Researcher: How does a small helical binder hold on to a surface where leucines, a valine and a phenylalanine lie beside acidic side chains? It has to cover the greasy parts without leaving charges stranded. The target is an anti-sigma factor from Comamonadaceae.

Target sequence: MSDQLTLQCRATAADLAQLLSQVDSFGQRQGWTAHALSQVRLVLEELVVNIVSYGVQDGQVPELALSLVQQGLVLDMEISDNGVAFDPLQAAAPDLSADLDHRPVGGLGIFLVTQLADTLDYQRDGQWNRLRVSLSLR

Starting minibinder: LTEAERREKERKIKLYTAIIKFLGEKMIEFANKAAAGENKEENLKKFFRASRIRKAFFELLIKVLNL

Predicted starting complex, target first:
């Protein structure tokens, strides 16, 4: 399907590199600008880092599923993992207090995704975390 | 802009500016640790990740300033 990409992999460095390569190929087929590709890669990388950071249970590396659907200028992205239940959207947005100085850089990555996305939704579906993101590509 | 939109714009400007400054300080920290040989590969990865996030917040800030 030319307007859709569906992938599964393990959250290992080698499999994640292959996943990003396939996203690059999908973006090329969709005619993404360099800026659009850069934005999609950044969002995906931060979401994957989140899954790797919080999804491991008893040393078990979670499985990842990625769905990309292009509809005009809007990219619908769904990333799922079968790791520990974790809603990354529950973290409060940082404020101007000293609390910012104590946040790890990784927490700002998810906050960045919340600021780039048109819509963002989390759901736990059985053994799967499902995070849905829509992005307006320019 | 509505009053609510104006208030949100001002909040975003302050927040994005603080984040950009904070990430710049973290990048200096990671660069110094890498140069000192402290977990060099890990600190270089943290440096470049912080750099990409910082750049994206800078682009968001420019967009908000143009509202």
């Amino acid at each position: 399907m030319s307007d859709q990409l569906t992938l599964q992999c393990r959250a290992t460095a080698a499999d994640l590199a292959q996943l990003l390569s396939q996203v690059d190929s999908f973006g090329q087929r969709q005619g993404w600008t360099a800026h659009a590709l850069s934005q999609v890669r950044l969002v995906l990388e931060e979401l994957v880092v989140n899954i790797v950071s919080y999804g491991v249970q008893d040393g078990q590396v979670p499985e990842l599923a990625l769905s990309l659907v292009q509809q005009g200028l809007v990219l619908d992205m769904e990333i799922s993992d079968n790791g520990v239940a974790f809603d990354p959207l529950q973290a409060a947005a940082p404020d101007l207090s000293a609390d910012l100085d104590h946040r790890p850089v990784g927490g700002l990555g998810i906050f960045l995704v919340t600021q780039l996305a048109d819509t963002l939704d989390y759901q736990r579906d059985g053994q799967w975390n499902r995070l849905r993101v829509s992005l307006s590509l320019r | 802009l509505t009053e609510a939109e104006r208030r949100e714009k001002e909040r975003k400007i302050k927040l994005y500016t603080a984040i950009i400054k904070f990430l710049g300080e973290k990048m200096i920290e990671f660069a110094n640790k890498a140069a000192a040989g402290e977990n060099k590969e890990e600190n270089l990865k943290k440096f470049f990740r912080a750099s990409r996030i910082r750049k994206a917040f800078f682009e968001l800030l420019i967009k908000v300033l143009n509202l």

Modeller: The binder brings two helices to that surface. Every structure I describe and every effect on binding comes from computation, not measurement.

Researcher: The first step is L15->W/F22->W, both in the binder's first helix. What happens?

Modeller: It is expected to be a weaker binder. W15 keeps target F111 but trades P94 for L96. W22 retains target L100 and L108, reaches R103 and V105, and hydrogen-bonds to the L100 backbone. However, binder E25 now sits near target D101, and that repulsion may offset the extra packing. The starting sequence remains the working design.

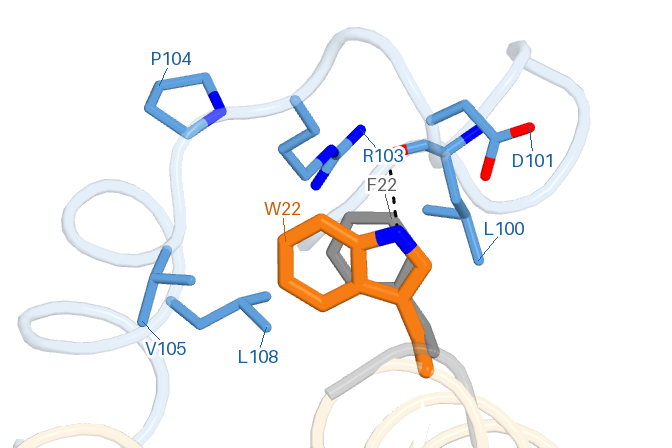
F22->W beside target L100, R103, V105 and L108, with the old side chain gray, the new one orange and target residues blue. Dashes in these pictures mark polar contacts in a single prediction; the description keeps to bonds found in a majority of the models.

Researcher: What about K14->F/I19->Q in the same helix?

Modeller: The modelled interface deteriorates sharply. F14 only grazes target L96, as the lysine did. Binder I19 lay against target L100, L108 and F111, and glutamine loses L100. A polar amide probably suits that greasy patch poorly, though the mutations aren't tested separately.

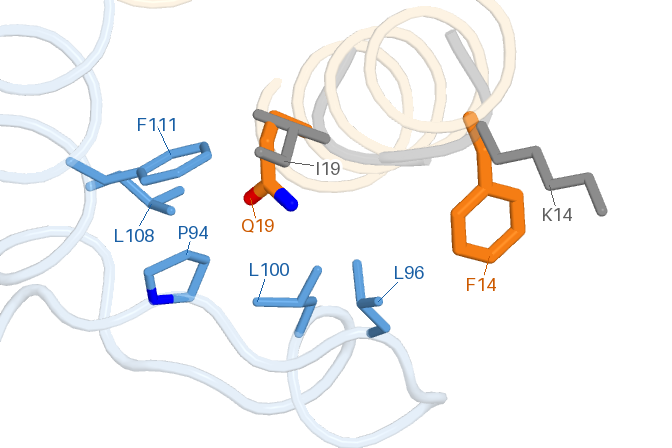
I19->Q and K14->F with target L96, L100, L108 and F111.

Researcher: And K12->S/L60->M/K63->A, spanning both helices?

Modeller: That is predicted to bind much more weakly, and no reliable pose emerges. Binder K12 hardly reached target Q115, and K63 had no consistent partner. L60 rested on target L116, so replacing that branched side chain with flexible methionine is a plausible cause.

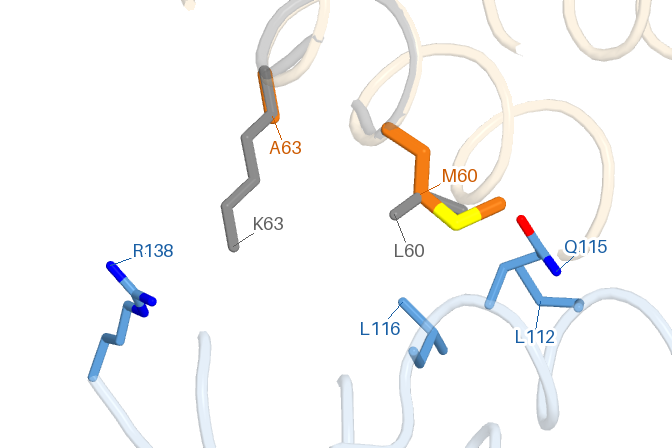
L60->M and K63->A overlaid on the earlier pose, near target L112, Q115 and L116.

Researcher: How does Y16->K/F30->L/A56->V fare?

Modeller: It is a far poorer predicted binder, with no trustworthy placement. Binder Y16 packed against and hydrogen-bonded to target Q115, F30 covered V105, and A56 touched L112. Losing both aromatic rings could matter, but I can't divide the blame.

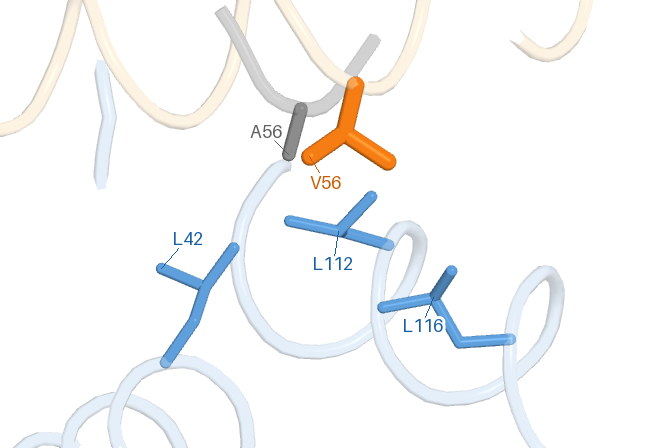
A56->V with target L42, L112 and L116.

Researcher: Take K12->Y/L23->F/K63->T next.

Modeller: The modelled interaction gets much weaker, and the pose is uncertain. Of these binder residues, only L23 had firm contacts, with target V105 and L108. A rigid phenyl ring may not fit where the leucine did.

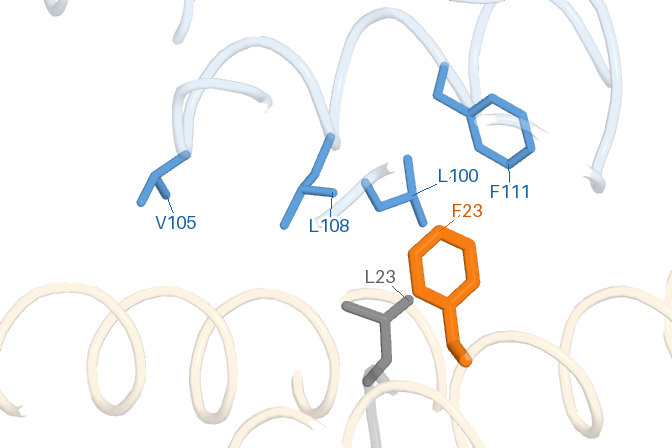
L23->F among target L100, V105, L108 and F111.

Researcher: What comes of R49->L/F57->M/K63->R, all in the second helix?

Modeller: Predicted binding is far weaker, with no dependable pose. Binder R49 formed a salt bridge with target E46 and leaned on V49, while F57 packed against F111 and L112. Leucine cannot pair with a carboxylate, and methionine lacks the flat aromatic face. Either loss might be costly.

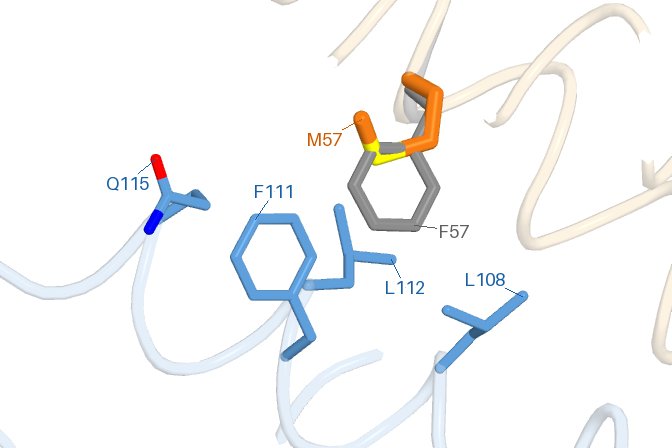
F57->M beside target L108, F111, L112 and Q115.

Researcher: And R52->H/K63->W?

Modeller: The modelled interface deteriorates greatly, and the binder can't be placed with confidence. Its R52 paired with target E45. Histidine is shorter and mostly neutral, so it probably can't maintain that salt bridge. Still, every K63 replacement has accompanied a steep decline, so that position may matter despite lacking a steady contact.

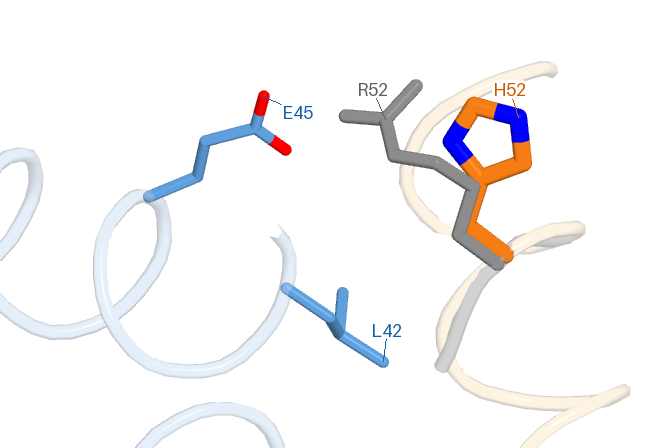
R52->H near target L42 and E45.

Researcher: What does L15->D/E59->D do?

Modeller: It gives a poorer predicted binder. Binder L15 packed against target P94 and F111, whereas aspartate holds on to nothing, as one might expect of a short, charged group beside nonpolar rings. D59 also gives up the glutamate's faint touch on target H35. The working design is still the starting one.

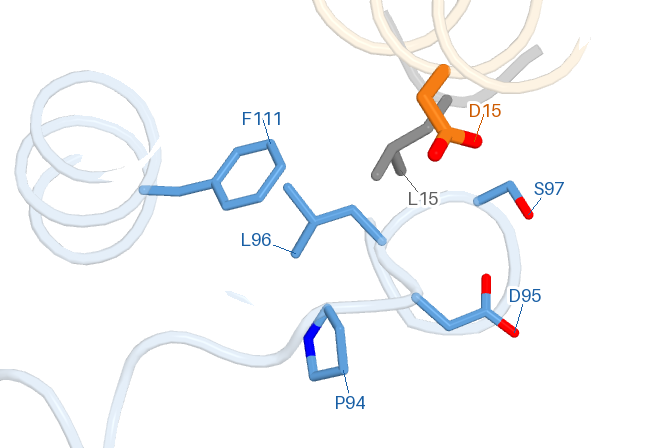
L15->D with target P94, D95, L96 and F111.

Researcher: How about R11->Y/F22->V?

Modeller: This is predicted to bind more tightly and becomes the working design. Binder R11 had no stable partner, but tyrosine settles on target L96. V22 keeps target L100 and exchanges L108 for D101. Binder K26 now hydrogen-bonds to the backbone of target D101 and R103, and R49 gains target V105 as L23 loses it. The smaller valine may let that loop approach, although the tyrosine could equally account for the gain.

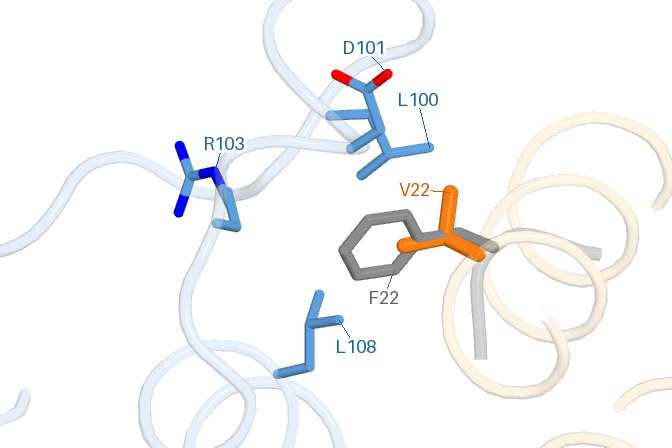
F22->V with target L100, D101, R103 and L108.

Researcher: From there, what about A18->F/F57->I?

Modeller: Expect a much weaker binder, with no convincing pose. Binder A18 only brushed target L96 and L100, and a stiff ring might fit badly there. Isoleucine also removes the aromatic that lay on target F111 and L112. Both variants lacking F57 fare badly, though each carries other mutations.

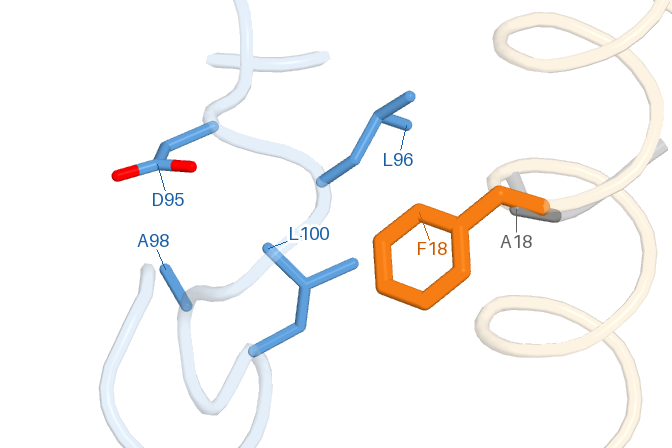
A18->F near target D95, L96, A98 and L100.

Researcher: And A18->R/E25->K?

Modeller: The modelled interaction gets stronger, so both mutations join the working design. Where alanine scarcely reached, binder R18 lies along target L96 and L100, hydrogen-bonds to the L96 and S97 backbone, and forms a salt bridge with D101. Binder position 25 has no steady contact before or after, but reversing its charge may also help near the acidic D101.

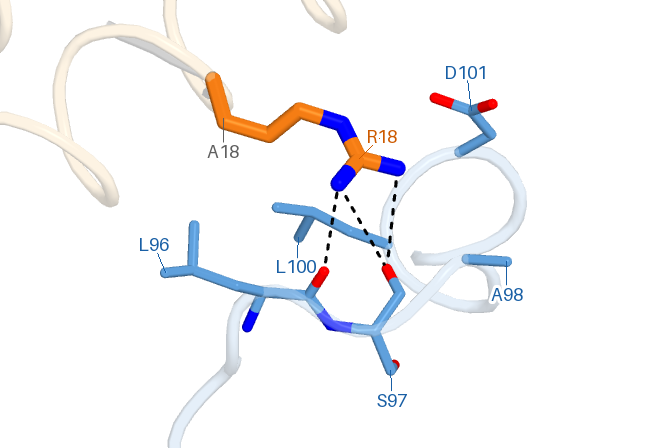
A18->R with target L96, S97, L100 and D101.

Researcher: Next is K25->R/E59->Y.

Modeller: The result is a much poorer predicted binder whose pose is unresolved. Binder K25 had no fixed partner, arginine preserves its charge, and E59 only skimmed target H35. Those contacts don't explain so large a drop.

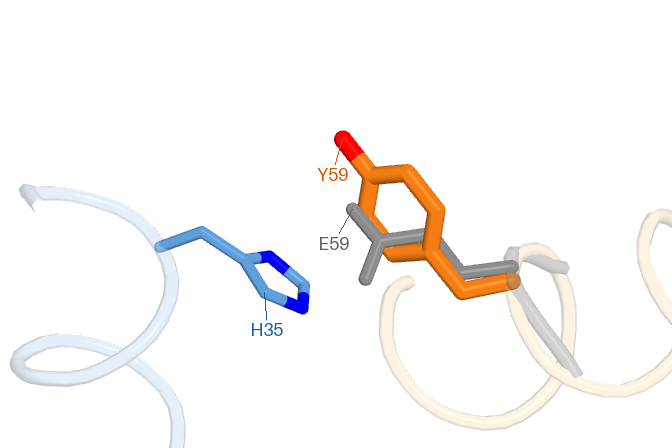
E59->Y overlaid on the earlier pose, beside target H35.

Researcher: What follows from Y16->S/A50->I?

Modeller: It is predicted to bind more weakly, and it docks differently. Binder Y16 engaged target Q115, and A50 sat against V105. Neither replacement keeps a stable contact. Serine may be too short, or isoleucine too bulky for the alanine's place.

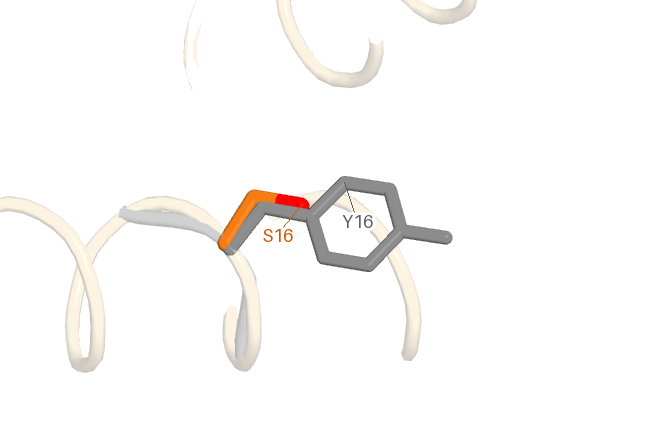
Y16->S with the old binder overlaid on the new pose, and no target residue near enough to draw.

Researcher: And Y16->V/I19->L?

Modeller: The modelled interface deteriorates markedly. V16 loses target Q115, while L19 keeps L100 and F111 but swaps L108 for P94. Binder R18 loses its backbone hydrogen bonds and L60 leaves target L116. New contacts, including a salt bridge from binder K25 to target D101, don't compensate. Leucine's different branching may matter, as may the missing tyrosine.

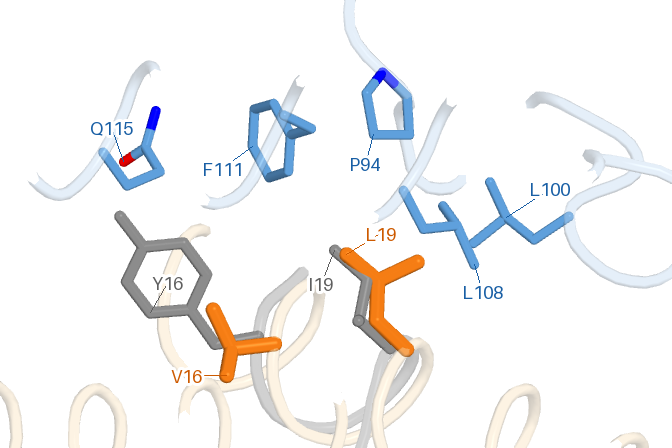
I19->L and Y16->V with target P94, L100, L108, F111 and Q115.

Researcher: Consider L15->R/R18->L/R49->S.

Modeller: The modelled interaction becomes far weaker, leaving no credible pose. Binder L15, by now against target D95, L96 and F111, takes on a charge. Leucine cannot make R18's polar bonds, and serine cannot replace R49's salt bridge to target E46. Any of these could contribute.

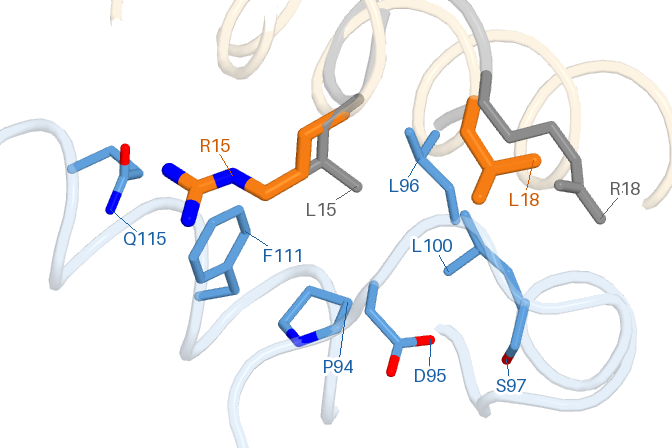
R18->L and L15->R overlaid on the earlier pose, near target D95, L96, L100 and F111.

Researcher: What about Y11->I/K14->L?

Modeller: Predicted binding is essentially unchanged, and the working design stays. Binder Y11 and K14 both rested on target L96, and neither replacement has a steady contact. The pose is different, though, so this doesn't show that L96 is dispensable in the earlier arrangement.

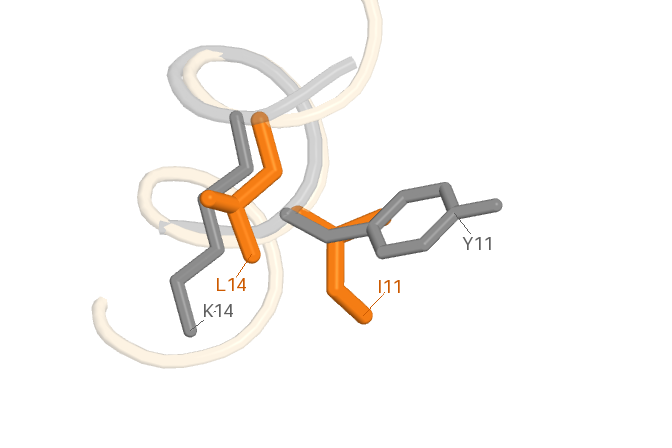
Y11->I and K14->L with the old binder overlaid on the new pose, and no target residue within drawing range.

Researcher: How does R18->A/A56->F/L65->K turn out?

Modeller: It is expected to be a stronger binder and becomes the working design. Binder A56 touched only target L112, but phenylalanine spreads across H35, S38, Q39, L42, L112 and L116. Filling that space is the likeliest benefit, though it isn't isolated. A18 surrenders the arginine's bonds, while binder K25 takes over the salt bridge to target D101. Binder E59 gains a hydrogen bond to target H35, and R49 lets go of V49. Position 65 has no steady contact either way.

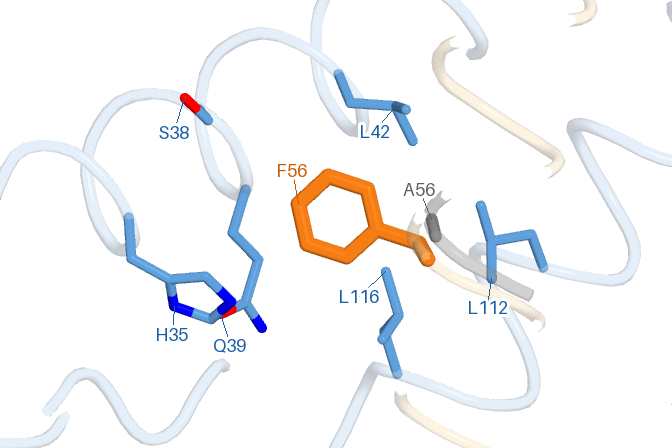
A56->F among target H35, S38, Q39, L42, L112 and L116.

Researcher: And Y11->I/K25->M?

Modeller: That is predicted to bind far more weakly. The pose shifts, and binder M25 lies on target L108, F111 and L112 instead of pairing with D101. Binder positions 11 and 14 lose target L96, L15 loses D95, and K26 stops packing on V105. Y11->I was tolerated in an earlier combination, which casts suspicion on the lost charge, but the background differs.

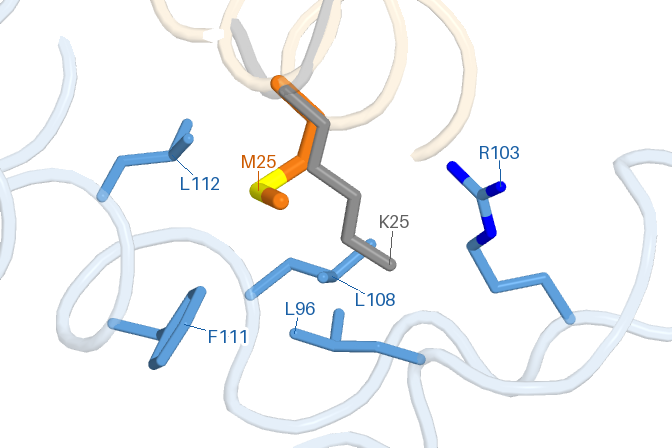
K25->M with the old binder overlaid on the new pose, near target L108, F111 and L112.

Researcher: Which design comes out best overall?

Modeller: The one carrying R11->Y/F22->V/E25->K/A56->F/L65->K, with alanine restored at 18. It is a far better predicted binder than the start, and its interface is modelled confidently.

Final sequence: LTEAERREKEYKIKLYTAIIKVLGKKMIEFANKAAAGENKEENLKKFFRASRIRKFFFELLIKVKNL

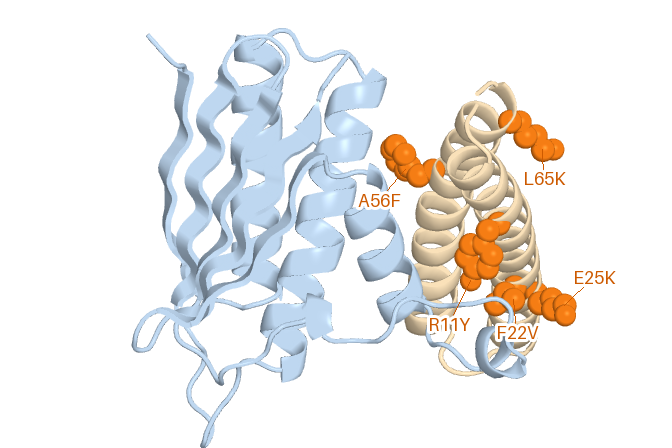
The final complex, with the target pale blue, the binder pale orange and side chains that differ from the start as orange spheres.

Researcher: So what does this target want from a binder?

Modeller: The predictions favor a nonpolar core: binder L15, I19, L23, F57 and L60 over target L96, L100, L108, F111, L112 and L116, with a large aromatic at 56 reaching toward L42 and H35. Around it, they favor tyrosines at 11 and 16 for target L96 and Q115, a compact valine at 22, and F30 and A50 against target V105. Positive side chains suit the edges: binder K25, R49 and R52 meet target D101, E46 and E45, while K26 bonds to the target backbone.

The predictions argue against polar or charged groups at 15 and 19, tryptophans at 15 and 22 together, and removing Y16, F57 or those salt bridges. Because the mutations come in groups, each individual preference remains an inference.